Point mutations in a nanobody against an Acidimicrobiia cold shock domain-containing protein

The target was a cold shock domain-containing protein from Acidimicrobiia, or possibly one domain of it: MHLGRVTAFDGATGIGTVEDDRGAGFLFHCVEIADGTRAIEPGTDVVFDVLSKLGADEAVEIVKVHR

The starting nanobody, numbered sequentially along the chain, was: QVKLEESGGGLVQAGGSLRLSCAASGRTFSDYTLGWFRQTPGKERELVAAINRRGNSTHYADSVKGRFTISRDNAKSTVYLQMNSLKPEDTAVYYCAAFVPGDPDLYWGPGTQVTVSS

This is the structural model for those sequences.
């Protein structure tokens, strides 16, 4: 499980990026946002798992961490 | 509707241990992502540890790695935080939190005080 921060999110495509606390970056689809909102602001802290796919690792099961 | 209640807090000397428990209500505990947060006065809550639905993936804050262990027992609808080698810097109110799939709301327990004396 990774702690990270959303670095970008394109509402038109539903595609975002997250960077973990080690500096590794991951793509995600908005369907992986676990609360069902399908939207997330850049700068949001999250916990997530990584699923290996052909050509890249992706962030899955993304949970917003409120402060 | 999720109701969480922490227990196991208290006063302990530096180097000591405590085990926190958080009992959850509801039939879907096995679907929750669970976390322990802590807060000192005047600061934001910080994530201490998190555990996924299956209990096979965890995260720890750097300040607690090697000292704290999160675990869950889905049959008892309970998440635990074993805190070893406690330091005065660990003094805080500790909160259990549940992240429920399909729900934008985060659910919190009322918190339990942990005080570590030097």
């Amino acid at each position: 499980m990774h702690l990270g921060r959303v670095t970008a999110f394109d509402g038109a495509t539903g595609i975002g990026t997250v960077e973990d606390d080690r500096g590794a970056g991951f793509l995600f689809h908005c369907v992986e946002i676990a609360d069902g909102t399908r939207a997330i602001e850049p700068g949001t802290d999250v916990v997530f798992d990584v699923l290996s796919k052909l050509g890249a690792d992706e962030a899955v099961e993304i949970v917003k961490v409120h402060r | 509707q999720v109701k969480l209640e922490e227990s196991g807090g208290g006063l302990v000397q530096a180097g000591g241990s405590l085990r926190l428990s958080c009992a959850a209500s509801g039939r879907t505990f096995s679907d929750y992502t669970l976390g322990w947060f802590r807060q000192t006065p005047g600061k934001e809550r910080e994530l201490v540890a998190a555990i996924n639905r299956r209990g096979n993936s965890t995260h720890y804050a750097d300040s607690v790695k090697g000292r704290f262990t999160i675990s869950r027992d889905n049959a008892k609808s309970t998440v635990y935080l074993q805190m070893n080698s406690l330091k005065p810097e660990d003094t805080a109110v500790y909160y259990c939190a549940a992240f429920v799939p399909g729900d934008p709301d985060l659910y919190w327990g009322p918190g339990t005080q942990v005080t570590v004396s030097s």

All structures and binding effects described here were predicted by computation, and none was measured.

1. The first round changed the binder's CDR2 with S57R, and the predicted outcome was a steep decline in binding. S57 had hydrogen bonded to the backbone of target M1 and to target D49. With arginine there, the nanobody could not be placed reliably on the target. An arginine near an aspartate can look attractive, but the long side chain probably needed more room than this spot offered. The starting design remained the reference.

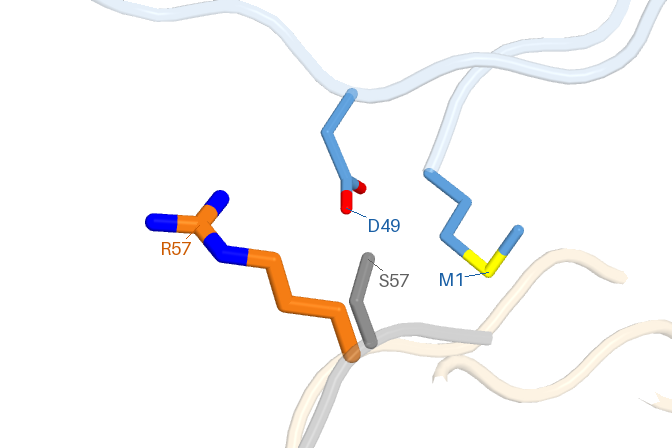
S57R is shown beside target M1 and D49, with the old side chain in gray, the new one in orange and the target's residues in blue. These views use one predicted model apiece and draw its polar contacts as dashes; a bond that most other predictions lack is treated as absent in the text.

2. The L106G mutation, in CDR3, severely compromised predicted affinity. The leucine had rested against target H66, and the glycine variant had no well-defined binding position. Glycine both removes the side chain and frees the backbone, so the cost could have come from lost contact, a looser loop or both.

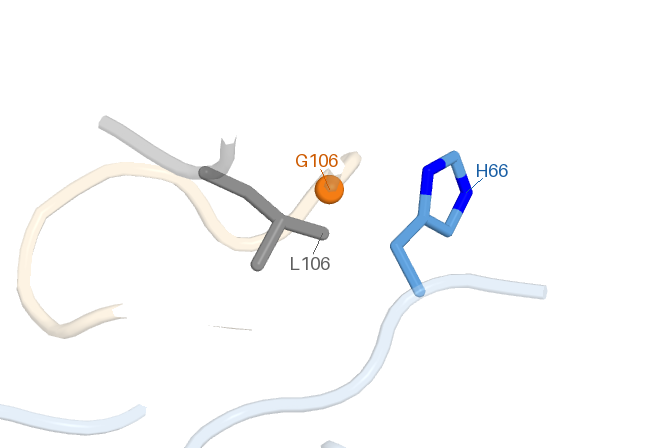
L106G is shown with target H66.

3. G102A, placed in the reference's CDR3, seemed unfavorable to modelled binding. G102 had made a backbone-to-backbone hydrogen bond with target A34, whereas the alanine variant gave no trustworthy complex. Alanine can form the same bond in principle, so its methyl group may have crowded the approach or disfavored a backbone shape open to glycine.

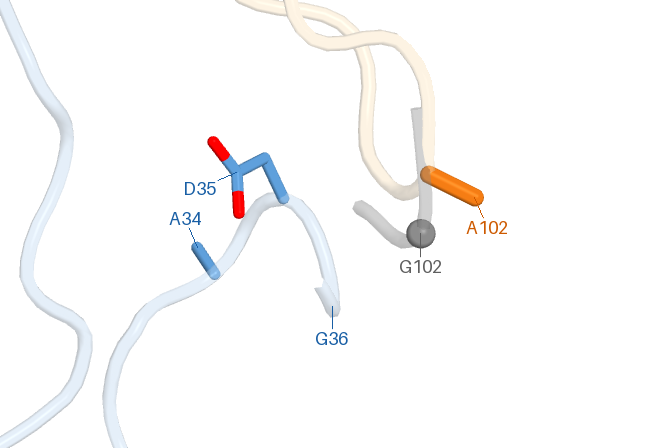
G102A is shown alongside target A34, D35 and G36.

4. V100Y, also in CDR3, was predicted to make the binder far less potent than the reference at binding the target. V100 had no consistent contact with the target, and the tyrosine variant's placement was uncertain, so the contacts did not explain the loss. One possibility is that valine helped shape the loop in a way a large ring could not.

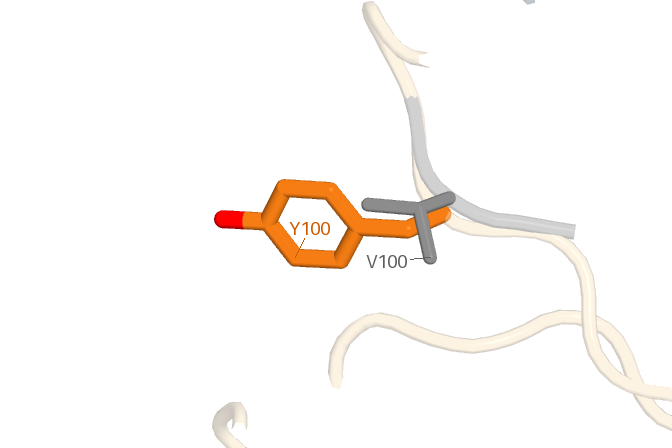
V100Y is shown with no target residue near enough to be drawn.

5. With N52Y introduced into CDR2, the computed affinity fell sharply. N52 had only grazed target M1 and D49, and no dependable binding mode emerged with tyrosine. A light contact can suggest a gap waiting to be filled, but here the space was probably too tight for an aromatic ring.

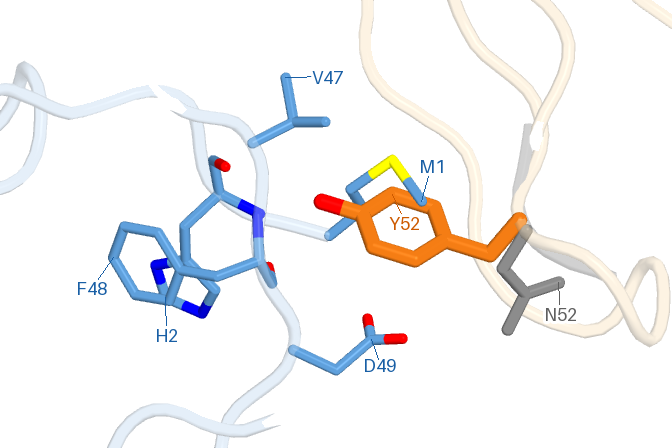
N52Y is laid onto the earlier design's pose, with target M1, H2, V47, F48 and D49.

6. S57Y shifted predicted binding strongly for the worse. In place of serine's hydrogen bonds to the target's M1 backbone and D49, there was no reliable interface to inspect. Tyrosine keeps a hydroxyl but carries it much farther from the backbone. Taken with the arginine result, this suggested that bulk was the problem at binder position 57.

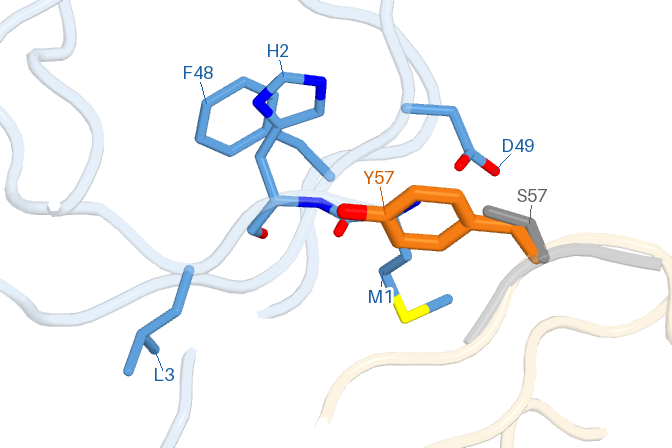
S57Y is laid onto the earlier design's pose, with target M1, H2, L3, F48 and D49.

7. This round made the CDR2 mutation A50S, and the modelled result was a large drop in binding. A50 had brushed target M1, while the serine variant could not be positioned with confidence. Although the added hydroxyl is small, it may have been costly to bury near a methionine without a hydrogen-bonding partner.

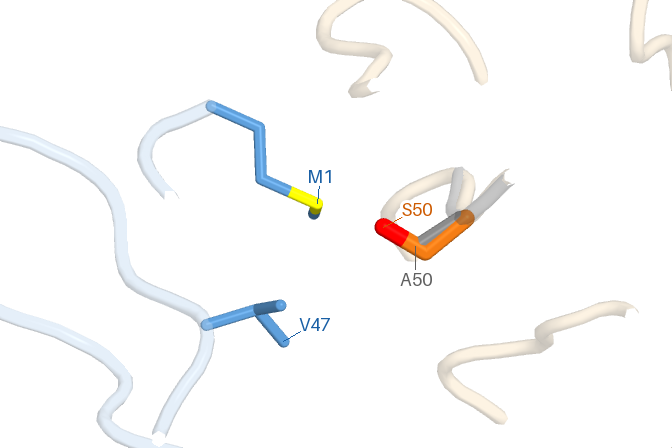
A50S is laid onto the earlier design's pose, with target M1 and V47.

8. The N52K mutation badly weakened the expected affinity. Asparagine's light contacts with target M1 and D49 gave way to an uncertain complex, with no evidence that lysine could pair with the aspartate. Since both tyrosine and lysine fared poorly, this binder position appeared to need a compact side chain.

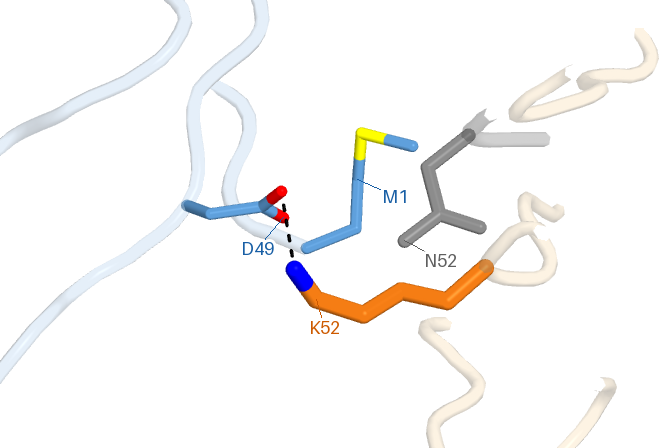
N52K is shown next to target M1 and D49.

9. F99M, in CDR3, appeared detrimental to predicted binding. The phenylalanine had packed against target V63, and methionine did so too, so the contact partner alone did not explain the decline. A flexible chain may have covered this hydrophobic spot less well than a flat, rigid ring.

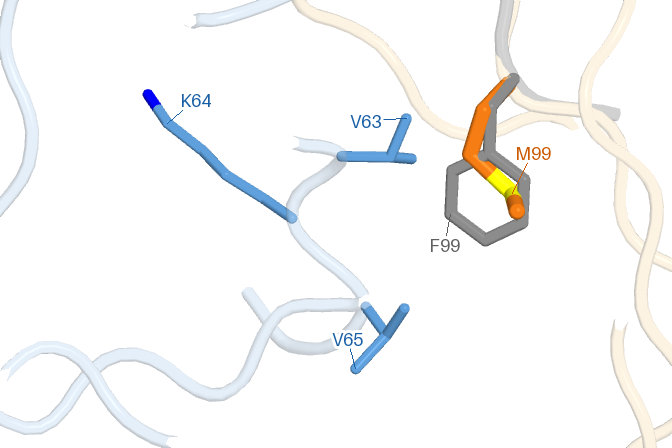
F99M is shown with target V63, K64 and V65.

10. T58P, in CDR2, left the binder less potent than the reference in the prediction. Threonine and proline both made only glancing contact with target M1. Elsewhere, binder T33 and N52 gained packing against M1, and binder S57 gained a backbone-to-backbone hydrogen bond with it. Those additions did not account for a decline, though proline's restricted backbone may have strained the segment.

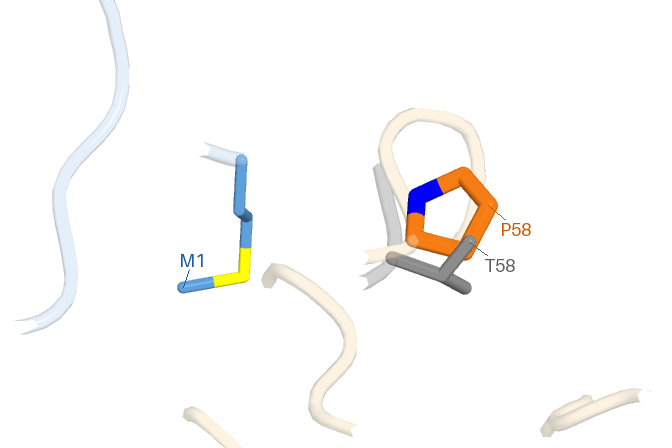
T58P is shown beside target M1.

11. With S57G introduced, predicted affinity rose. Serine's hydrogen bonds to target M1 and D49 disappeared and glycine merely skimmed M1, but binder N52 now packed against that methionine. Removing the side chain may have let CDR2 settle more comfortably, which would also fit the poor results with arginine and tyrosine. S57G was carried forward, and this variant became the reference.

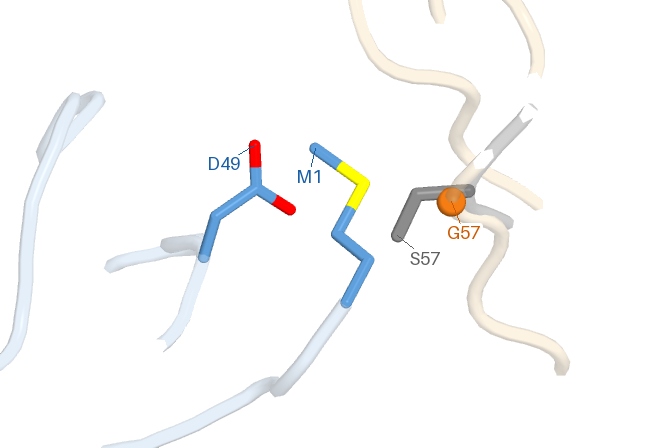
S57G is shown with target M1 and D49.

12. L106N, placed in the new reference, shifted computed binding favorably. Leucine's packing against target H66 gave way to light contacts with target K64, V65 and H66, and binder R54 gained a salt bridge to target D49. Leucine's bulk was evidently dispensable. A smaller polar residue may have suited this edge of the site without loosening the loop as glycine could. The reference now carried S57G and L106N.

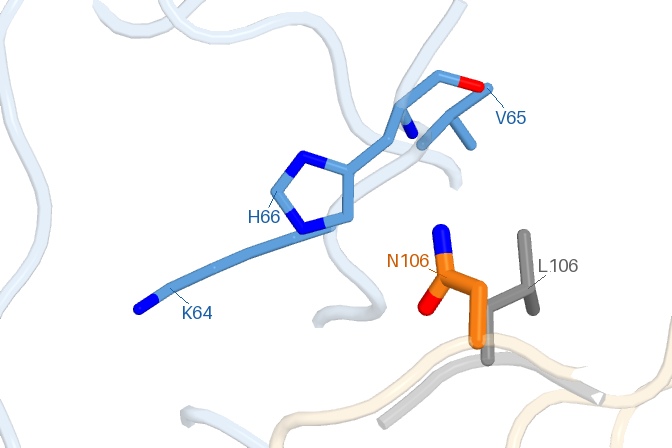
L106N is shown alongside target K64, V65 and H66.

13. The next mutation was F99L, and the predicted outcome was a major decline. Leucine still lay against target V63, as phenylalanine had, but binder P104 lost its packing against target D35. As with methionine, being hydrophobic was not enough. The ring may have helped to position the rest of CDR3 as well as covering the valine.

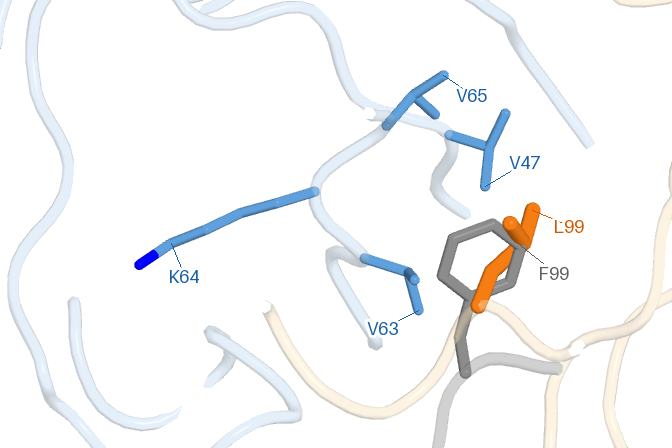
F99L is shown with target V47, V63, K64 and V65.

14. The T33M mutation, in CDR1, greatly reduced modelled affinity. Threonine had sat against target V63, whereas methionine packed against target M1. New hydrogen bonds linked binder H59 to target D21 and binder N106 to the backbone of target K64 and H66. However, binder N52 lost its packing with M1, and target D35 lost both its backbone hydrogen bond with binder D103 and its packing with binder P104. The longer side chain probably shifted the whole fit, at a cost the new bonds did not repay.

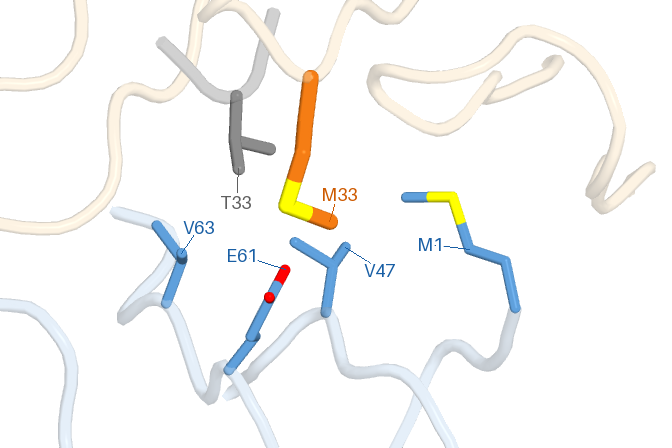
T33M is shown among target M1, V47, E61 and V63.

15. D103F, in CDR3, looked unfavorable to binding in the prediction. D103 had shared a backbone-to-backbone hydrogen bond with target D35, which phenylalanine only brushed. Hydrogen bonds appeared elsewhere: between the backbones of binder T58 and target M1, from the binder's P104 backbone to target H66, and from binder N106 to the target's K64 backbone. The side chain may therefore have mattered by holding the loop in shape for the original backbone pairing.

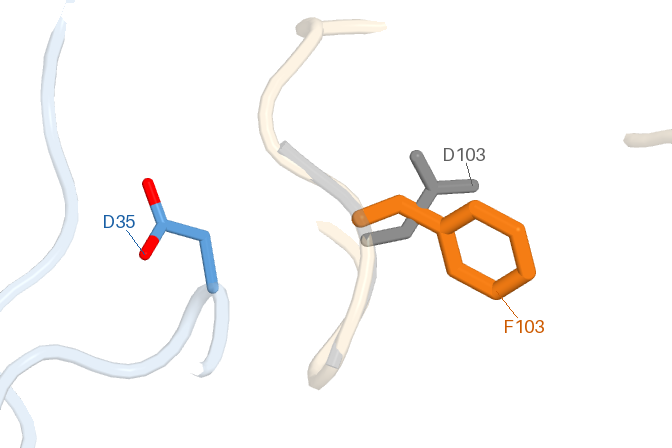
D103F is shown beside target D35.

16. N106T was predicted to make the binder more potent than the reference. Asparagine had lightly contacted target K64, V65 and H66, while threonine grazed only H66, and the salt bridge from binder R54 to target D49 was lost. These contacts did not explain the gain. Threonine's branched side chain may have steadied the backbone while staying small and polar, consistent with glycine's poor showing. The reference became the design with S57G and T106.

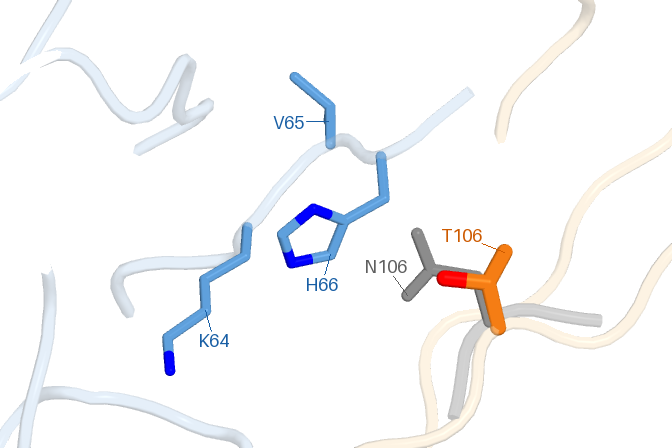
N106T is shown with target K64, V65 and H66.

17. With F99Y introduced, computed affinity held roughly steady. In this reference F99 packed against target V63 and V65. Tyrosine kept the V63 packing but not that with V65, and a salt bridge from binder E44 to target R67 dropped out. Its tolerance, unlike that of methionine or leucine, supported the idea that an aromatic ring mattered here. The reference kept phenylalanine.

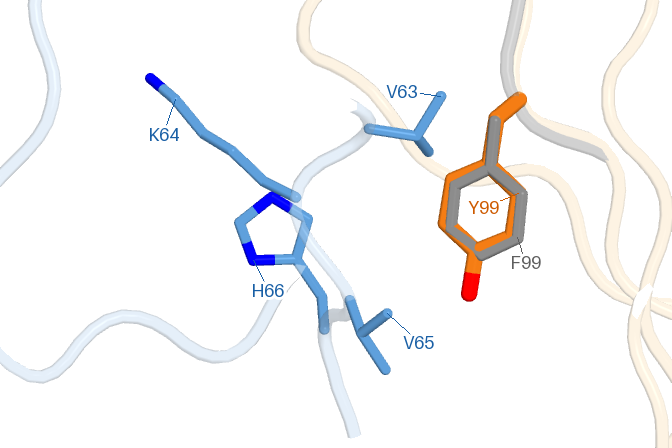
F99Y is shown alongside target V63, K64, V65 and H66.

18. G57N moved predicted binding in an unfavorable direction. Where glycine had only skimmed target M1, asparagine packed against target M1 and D49 and hydrogen bonded to D49. The richer contacts did not bring a better result. As with the other residues tried at this position, accommodating a side chain seemed to cost more than it returned, and glycine stayed.

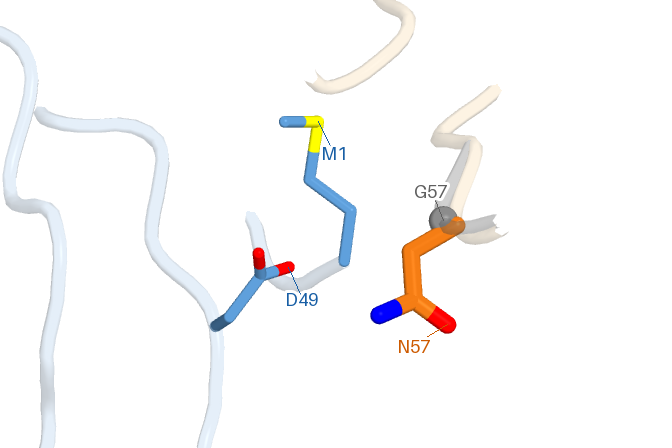
G57N is shown next to target M1 and D49.

19. This round introduced D103L, and the modelled outcome was a steep loss of binding. The backbone hydrogen bond to target D35 was reduced to a faint contact. Binder P104 also lost its packing with D35, and binder E44 lost its salt bridge to target R67, although binder A50 gained packing against target M1. Together with D103F, this suggested that hydrophobic residues here disturbed the way CDR3 met the target's loop. The mutation was not kept.

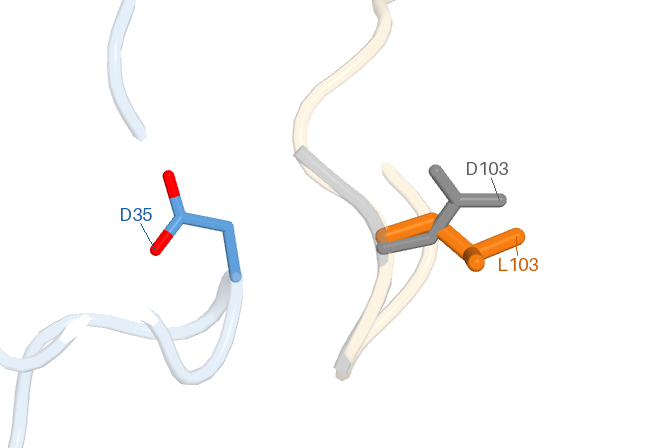
D103L is shown beside target D35.

The best design overall carried S57G and L106T relative to the start. It was predicted to bind far better than the starting nanobody, with a confidently modelled interface.

Its sequence was: QVKLEESGGGLVQAGGSLRLSCAASGRTFSDYTLGWFRQTPGKERELVAAINRRGNGTHYADSVKGRFTISRDNAKSTVYLQMNSLKPEDTAVYYCAAFVPGDPDTYWGPGTQVTVSS

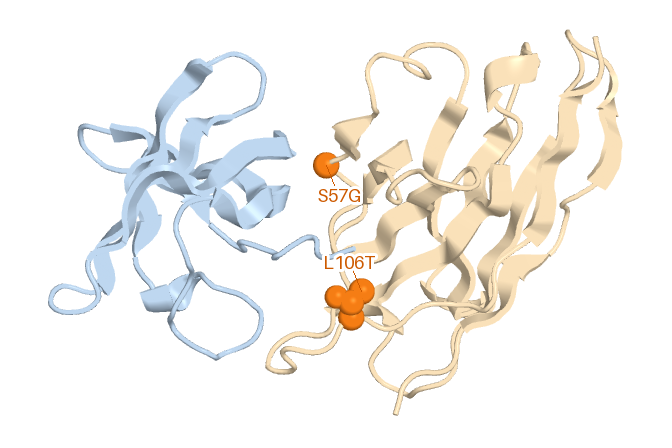
The whole final complex is shown with the target in pale blue, the binder in pale orange and the side chains that differ from the start as orange spheres.

For this target, the predictions favored a binder that covered the hydrophobic V63 and V65 and paired with the backbone of the A34 and D35 loop. Binder F99 covered both valines, with T33 also against V63. Position 99 did best with an aromatic ring, and position 33 did better with short threonine than with methionine. Binder G102 and D103 supplied the backbone hydrogen bonds, with P104 resting against target D35. The predictions argued against alanine at 102, large hydrophobic residues at 103 and tyrosine in place of nearby V100.

Near target M1 and D49, the predictions favored small CDR2 residues: alanine at 50, glycine at 57 and asparagine at 52, which hydrogen bonded to D49 in the final model. Long or aromatic side chains at 52 and 57, serine at 50 and proline at 58 were all disfavored. At binder position 106, beside target H66, a small polar side chain was preferred, with threonine the best tried and glycine one to avoid.

The rest of the final interface was never mutated, so its importance remained untested. Binder R53 and R54 formed salt bridges with target E61, binder D62 with target R22, and binder E44 with target R67, which also hydrogen bonded to the binder's R45 backbone. Binder H59 lay against target M1 and L3, and binder F37 against target V65, while binder K65 sat near the like-charged target R22. Across the rounds, the predictions favored a compact CDR2 and a well-preserved CDR3 fit over extra bulk or additional hydrogen bonds.